Improving a designed minibinder against an Actinomycetota ATPase

The starting design is an 84-residue minibinder that lays a short strand alongside a strand of its target, an ATPase from Actinomycetota. Its helices and loops rest on the surrounding surface.

Target sequence: MRVTSLFLADHAQAVNGKLYVTGGAWDTINARAFPVTHPHLSVCLALEVGWEDHNREVRVEVKLLDADGRSLLPGPVGGVTTARRGPDAEPGDTTPLLLVFNLLGLRFDRPGDNTVSVEIDGVPSGHVRLKVRQRGAHPQPPAP

Starting design: GEWERVLRLPIVDDDDEGDNYVQAYVPKEQIRSLSDETLEAAIRFHRRRLENLVPGLPEDVREHSRRLNNAYIRMLEEELERRR

Predicted structure:
């Protein structure tokens, strides 16, 4: 079992075997001031499930880590799911497993380079950068 | 324990067991940790999603988007109400 896609989006949903993605594949949040709260993002994940892995529970965890390796999430994010073979599956077939993890109200106290990391059954299996930058800081008005 | 703070979404298979996809929501403990300001901002985000559904999407995808965003709004509003 392996990660075939991992990316961030403004919103995504998995419906009938497809991802429907709005505002996908960015890696940077720009903010004028800190702390800043980002109201919503989706971590979009596709796994390739091999024939031998069907009908087995898989544990998936999503971490958001700052540059020092500390979690920016208030608690663990992830779950346990099972990929099942379709009725027409043949030996040797692979099957996509589509996962969307919605992260609400992410607080960033400072700019920095953060990492979204995915573990499958406790094994690090993919990551994507989440950069937070200060842009367009509020200048003081010129003196009259 | 392991994974106890993850909001588990049901995998709703029909009787054919055909679909391998999961929509995961944020854990309820994470919602409870958010400030009132953040909860309100998240509600506004989901309301904007409802207002801006893409007209060209299949109707079942649009209906799923309505259910998803309304479920988040309900959970967020319930948390604000609990704090009162």
């Amino acid at each position: 079992m392996r990660v075939t896609s991992l990316f961030l989006a403004d919103h995504a949903q998995a419906v009938n075997g497809k991802l429907y993605v709005t505002g996908g594949a960015w890696d940077t949040i720009n903010a004028r001031a800190f702390p800043v709260t980002h109201p919503h993002l989706s971590v979009c994940l596709a796994l390739e499930v091999g024939w031998e892995d069907h009908n087995r529970e898989v544990r998936v965890e999503v971490k958001l880590l700052d540059a020092d390796g500390r979690s920016l999430l208030p608690g663990p994010v992830g779950g346990v799911t099972t990929a099942r073979r379709g009725p027409d599956a043949e030996p040797g077939d692979t099957t996509p497993l589509l996962l969307v993890f919605n992260l609400l109200g992410l607080r960033f106290d400072r700019p920095g380079d953060n990492t979204v990391s995915v573990e499958i059954d406790g094994v690090p299996s993919g990551h994507v950068r989440l950069k937070v930058r200060q842009r367009g800081a509020h200048p003081q008005p010129p003196a009259p | 324990g392991e994974w106890e703070r993850v909001l588990r979404l049901p995998i709703v298979d029909d009787d054919d067991e055909g679909d391998n996809y999961v929509q995961a929501y944020v854990p309820k403990e994470q919602i409870r940790s958010l400030s009132d300001e953040t909860l309100e901002a998240a509600i506004r985000f989901h309301r904007r999603r409802l207002e801006n559904l893409v007209p060209g999407l299949p109707e079942d995808v649009r209906e799923h988007s309505r259910r998803l965003n309304n479920a988040y709004i309900r959970m967020l509003e319930e948390e604000l109400e609990r704090r009162r």

Binder V22 and A24 make backbone hydrogen bonds with target L98 and V100. The binder's first helix lies by the target loop around P74, its second by target H11 and H40, and its third by target Q13 and V15. All structures and outcomes here are computed, and none has been checked by experiment. Each round makes one or more substitutions in the working design, the best so far, and is compared with it.

Round 1 tries F45Y+D60N+Y72L, which is predicted to be neutral. Binder Y45 adds hydrogen bonds to target H40 and the D10 backbone, but N60 loses the bond to target N16, and L72 lets go of target N102 and L104. Gains and losses may cancel, and the starting design stays.

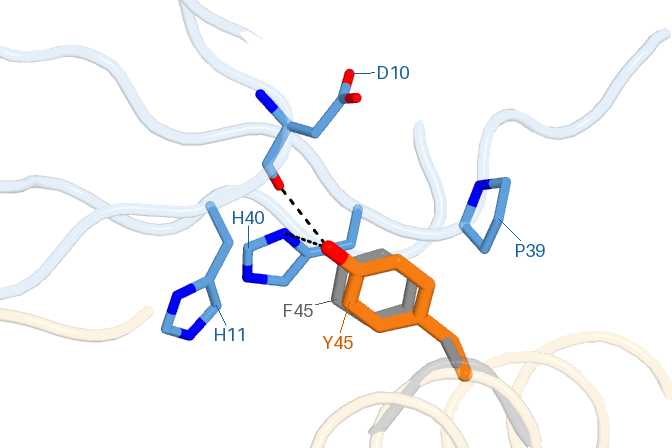
F45Y beside target D10, H11 and H40, with the old side chain in gray, the new one in orange and target residues in blue. Throughout, dashed lines are the polar contacts of just the one model drawn; the discussion ignores those that don't recur across predictions.

In round 2, N20G leaves predicted affinity about the same. Binder N20, just before the strand, lies against target A83, R84 and T95 and hydrogen bonds with R84 and L98. Glycine only grazes target P96 and L97, and the binder shifts, so the asparagine's contacts appear dispensable.

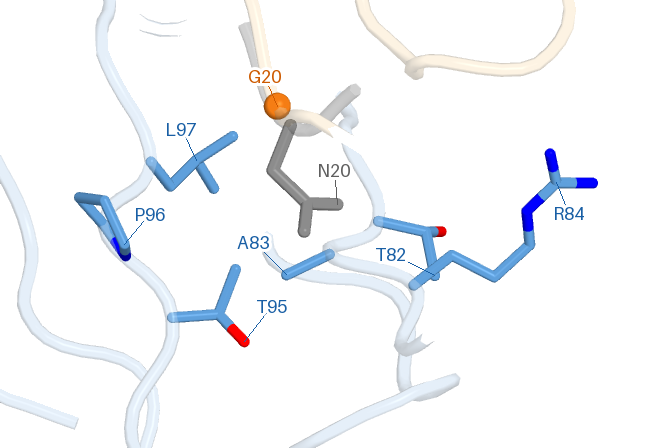
N20G near target A83, R84, T95 and P96.

Round 3, Q23V+P27F+H64W, is also predicted to be neutral. Binder V23 gives up glutamine's contacts with target Q13, A14 and V100, while W64 keeps target V15 but loses a hydrogen bond to Q13. The new ring of binder F27 reaches target P76 and V77, perhaps compensating.

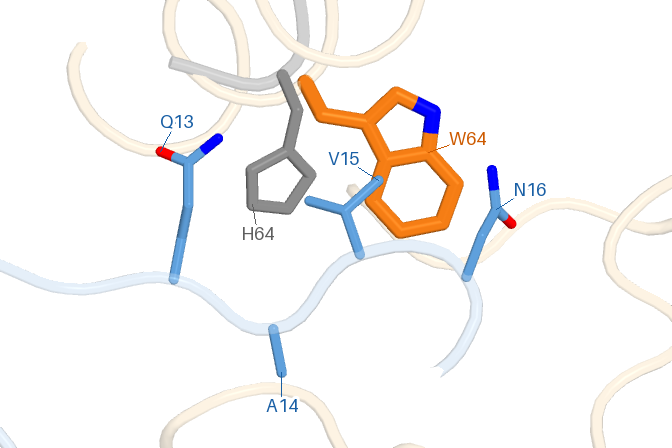
H64W near target Q13 and V15.

With R5V in round 4, predicted binding is essentially unchanged. The arginine in the binder's N-terminal loop has no lasting contact. Valine forms a backbone hydrogen bond with target G78, but binder W3 and V6 lose their hold on that residue, which looks like an even exchange.

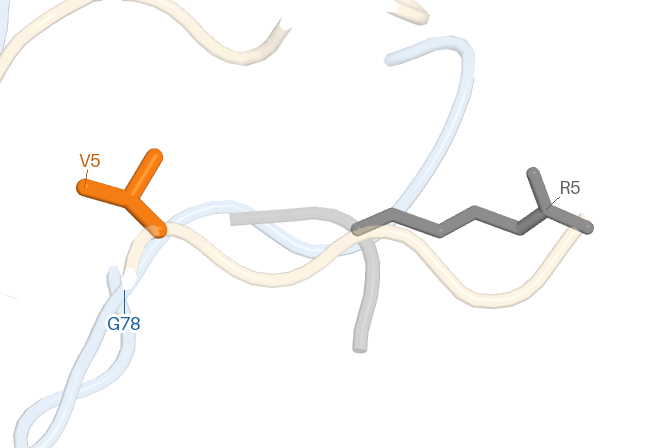
R5V near target G78, with the old binder overlaid on the new pose.

Round 5 combines S33E+V61A+L68Y and is predicted to be neutral. Binder E33 does not engage the target, and the smaller A61 keeps target Y20 and Q13 but loses V15. Binder Y68 reaches target H11 and hydrogen bonds to N102, apparently taking over the bond that binder Y72 loses.

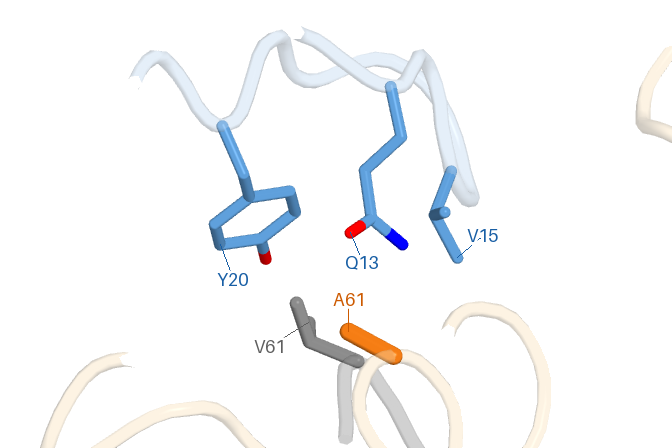
V61A among target Q13, V15 and Y20.

I31W, in round 6, makes little difference to predicted affinity. The isoleucine in the binder's first helix only brushes target L104, and tryptophan finds no stable partner. The pose shifts, with binder Y25 meeting L104 as Y72 leaves it. Extra bulk here builds no interface of its own.

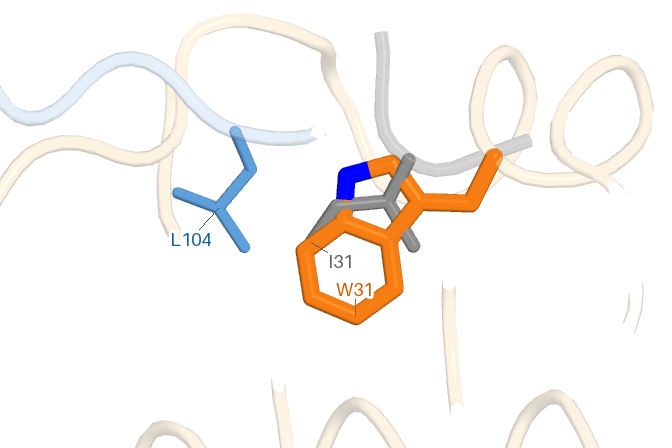
I31W near target L104.

Round 7 tests V6P+N20G+Y72I, again with a neutral prediction. Binder P6 loses target V77 and G78, G20 loses the contacts around target R84, and I72 drops the hydrogen bond to target N102. The binder settles differently, and the contacts do not explain why these losses are tolerated.

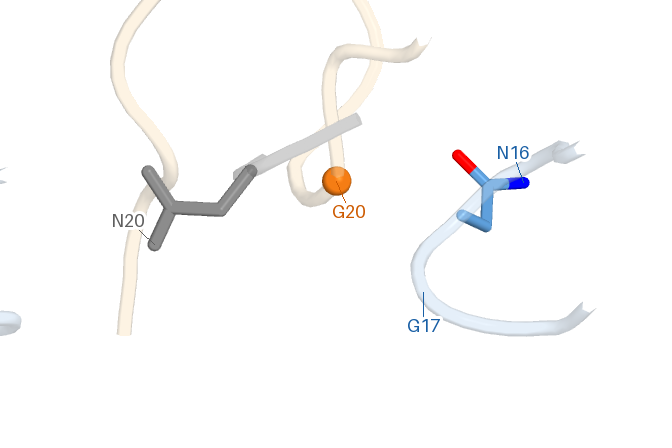
N20G near target N16 and G17, with the old binder overlaid on the new pose.

In round 8, F45Y alone is predicted to be neutral. The binder's ring stays against target H40, and its new hydroxyl bonds to the target D10 backbone, while the contact with H11 goes. A new hydrogen bond need not help, since polar groups must give up water to form it.

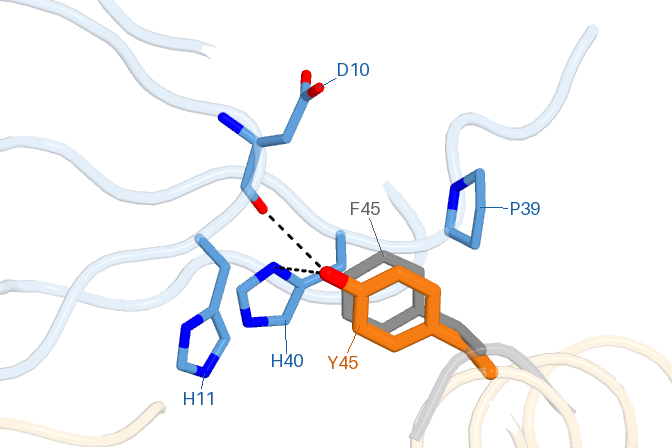
F45Y next to target D10, H11 and H40.

Round 9 makes R5L, and predicted binding holds level. Neither arginine nor leucine keeps contact with the target. Together with the valine result, this suggests that the side chain at binder position 5 matters little.

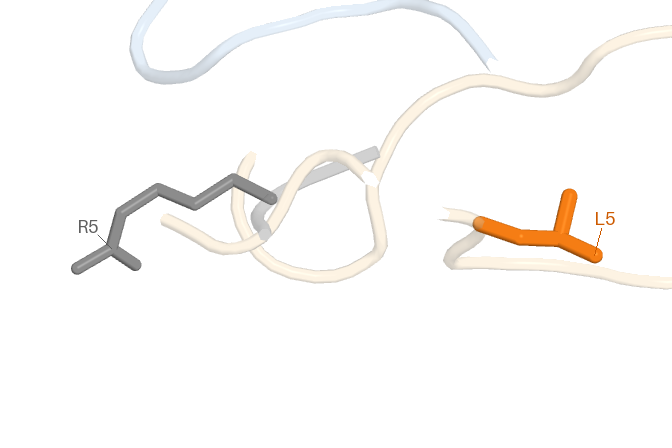
R5L, with the old binder overlaid on the new pose and no target residue close enough to draw.

S65P, in round 10, is predicted to be deleterious. Binder S65 sits in the third helix, lightly touching target Q13. The proline variant cannot be placed on the target with confidence, so its contacts are unknown. Proline lacks the backbone NH a helix needs and may distort this one.

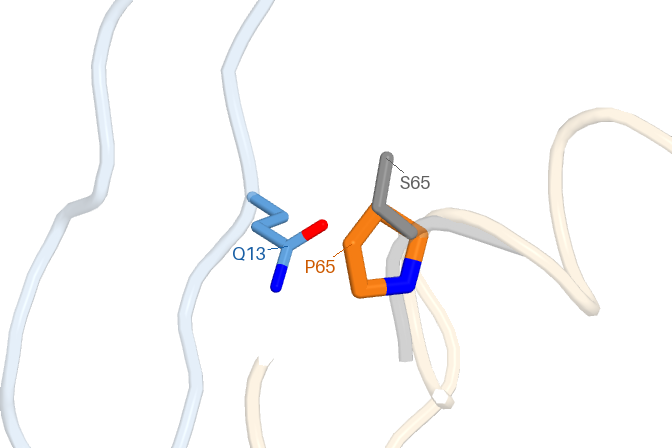
S65P near target Q13.

Round 11 tries W3Y, with no real change in predicted affinity. Binder W3 covers target R59, V60, E61 and G78, whereas tyrosine merely skims target V80. The tryptophan's broad contact evidently contributes less than its size suggests.

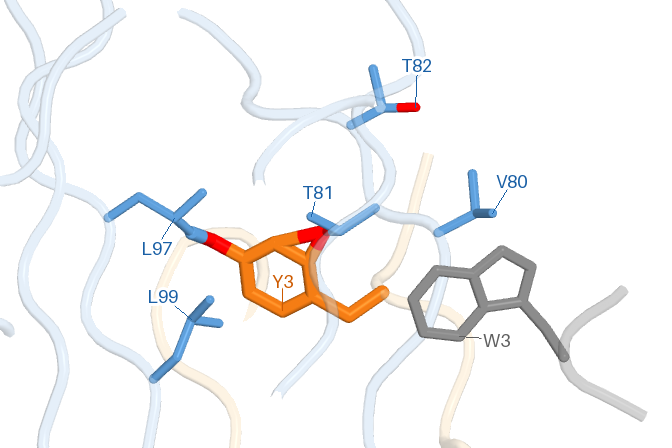
W3Y near target V80, T81 and T82, with the old binder overlaid on the new pose.

In round 12, A24H is predicted to be neutral. The binder's alanine pairs its backbone with target V100 and touches F101, while histidine makes only slight contact with V100. The contacts do not show why this costs nothing. The working design is still the starting one.

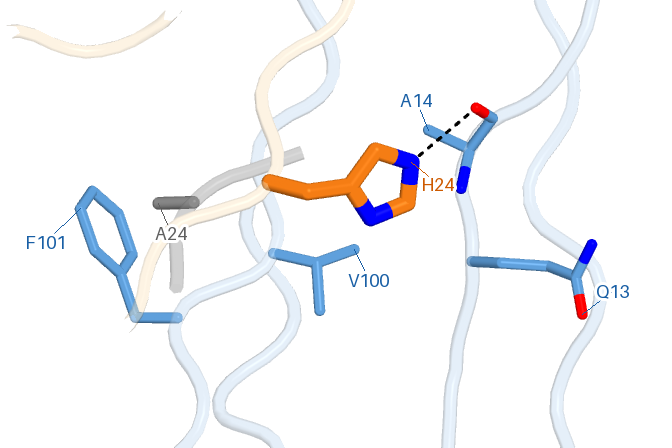
A24H near target V100 and F101.

Round 13 introduces Q30Y, and predicted binding is much stronger. The glutamine in the binder's first helix touches target P74 and hydrogen bonds to the G75 backbone. Tyrosine lies against target P74, G75, V77 and L104 and bonds to the L104 backbone. Its ring probably suits this largely nonpolar patch between loop and strand, while its hydroxyl finds a polar anchor. Binder E29 and L34 also gain contacts with the target loop. Q30Y enters the working design.

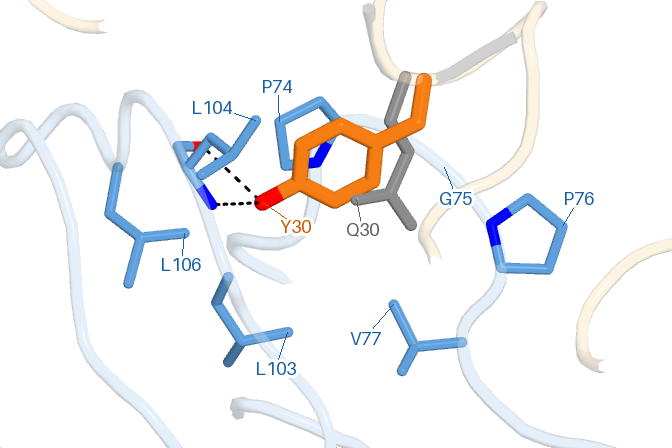
Q30Y among target P74, G75, V77 and L104.

Round 14 applies R49M+H64N+S65L, and predicted affinity is far lower. Methionine cannot make the hydrogen bonds that binder R49 forms with target H11 and T22. Binder N64 and L65 both bond to target Q13 through their backbones, while binder V61 loses its grip on Q13 and V15. Lost polar bonds and crowding around Q13 are both plausible causes, which this round cannot separate. The set is dropped.

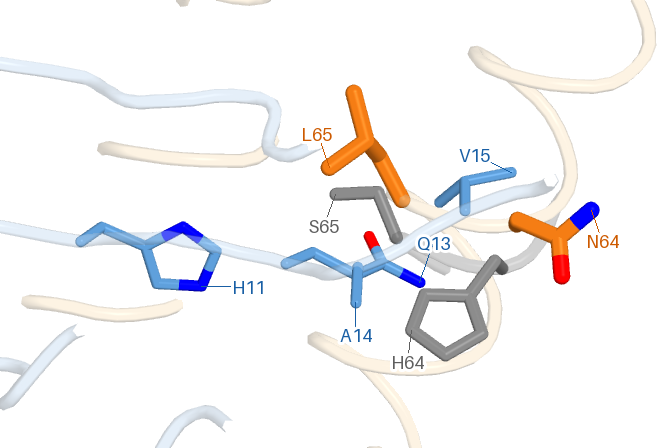
H64N and S65L near target H11, Q13 and V15.

In round 15, W3L+R5K+Q23N is predicted to be beneficial. Binder L3 abandons the tryptophan's contacts around target G78, and K5, like arginine, stays clear of the target. The shorter N23 keeps the hydrogen bond to the target A14 backbone and lies against Q13 and A14 instead of V100. Meanwhile binder R8 gains a hydrogen bond to target T82, and binder L9 meets G79 and pairs its backbone with V80. Reseating of the N-terminal loop may explain the gain, though no single substitution can be credited. All three are carried forward.

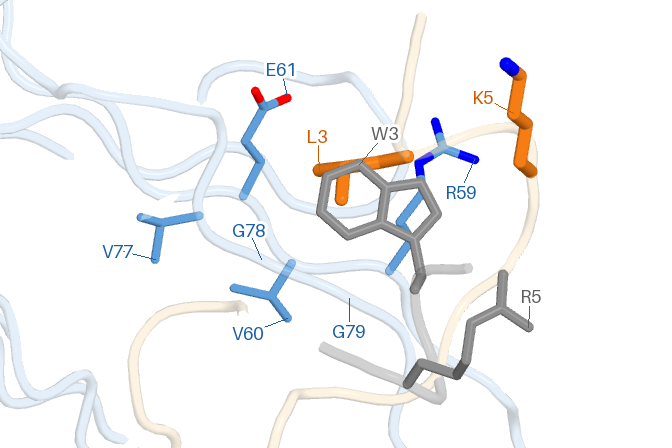
W3L and R5K near target R59, E61 and G78, with the old binder overlaid on the new pose.

Y21L in round 16 gives weaker predicted binding. Leucine keeps the binder tyrosine's contacts with target A14, V15, N16 and L98, and adds G17. However, binder R8 and L9 lose their new links to target G79, V80 and T82. The aromatic ring may help hold that arrangement indirectly, and Y21 stays.

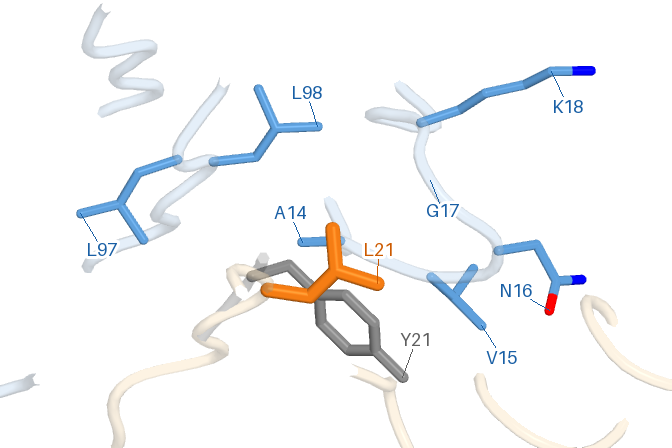
Y21L among target A14, V15, N16 and L98.

Round 17 tests S65L alone, which is predicted to be strongly deleterious. In the working design, binder S65 now hydrogen bonds to target Q13. Leucine replaces that bond with nonpolar contact, and the binder's N-terminal loop loses links to target G79, V80 and T82. This substitution could account for much of the loss in round 14. With the proline result, it suggests that the position needs a small, polar residue that leaves the helix intact.

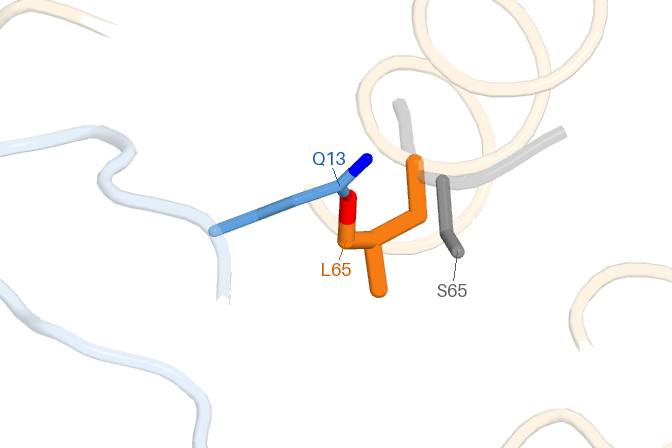
S65L beside target Q13.

With A24M in round 18, predicted affinity is lower. Binder M24 keeps the backbone pairing with target V100 and N102 and reaches L99 as well as F101. Yet binder L7, R8 and L9 lose contacts with target V80, T82 and G78. Histidine was tolerated here before that loop reseated, so the larger side chain may be competing with the loop for space. Alanine is kept.

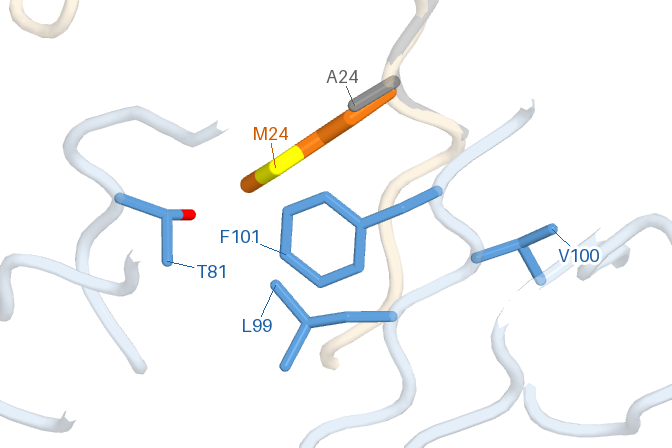
A24M near target T81, L99 and F101.

Round 19 makes Y30G+L34Q+L57F, and predicted binding is much weaker. Binder G30 gives up nearly all of the tyrosine's contacts. Binder Q34 exchanges nonpolar contact with target P74 and L104 for hydrogen bonds to T37 and G105, while F57 stays against target Y20. The pose shifts and the N-terminal loop loosens. Uncovering the patch around target P74 is the likeliest cause, although the substitutions are not tested separately.

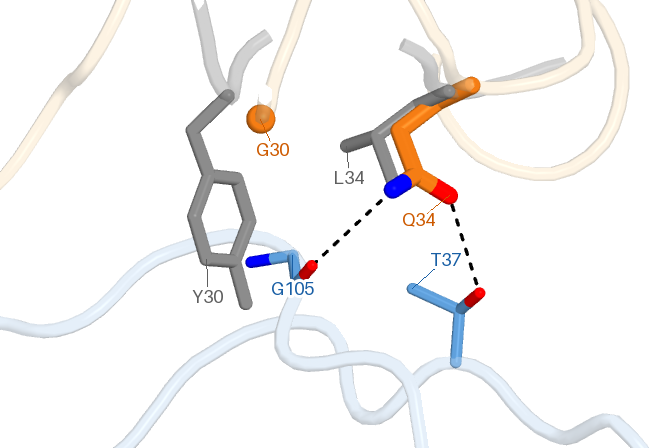
Y30G and L34Q near target T37 and G105, with the old binder overlaid on the new pose.

The best design overall is the one from round 15, carrying W3L+R5K+Q23N+Q30Y. Its interface is modelled with confidence, and its predicted binding is far stronger than that of the starting design.

Final design: GELEKVLRLPIVDDDDEGDNYVNAYVPKEYIRSLSDETLEAAIRFHRRRLENLVPGLPEDVREHSRRLNNAYIRMLEEELERRR

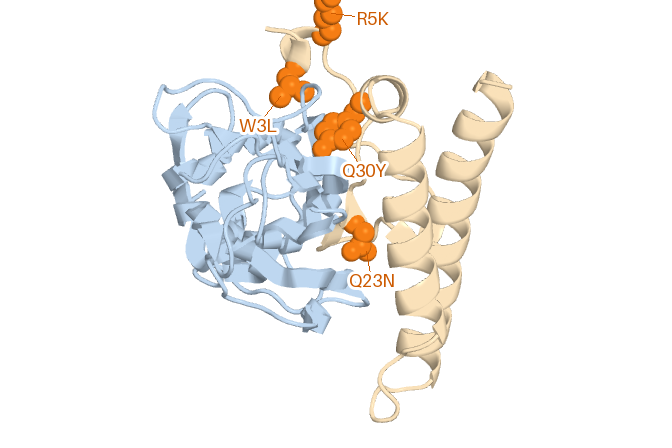
The final complex, with the target in pale blue, the binder in pale orange and the side chains that differ from the start as orange spheres.

For this target, the predictions favor a binder strand paired along target L98 to N102, with an aromatic Y21 and, in the final arrangement, a small A24. The clearest gain comes from tyrosine at binder position 30, which covers target P74, V77 and L104 and bonds to the L104 backbone, with nonpolar L34 alongside. The predictions also favor binder L7 to L9 seated along target G78 to T82, and a small polar S65 facing target Q13. Binder R49, bonded to target H11 and T22, seems worth keeping, though it is never changed alone.

The changes to avoid are proline or leucine at binder position 65, leucine at 21, methionine at 24, and stripping the cover from the target's P74 patch. Added bulk or an extra hydrogen bond is often predicted to bring nothing, and a substitution that gains contacts locally can cost more elsewhere, especially in the binder's N-terminal loop.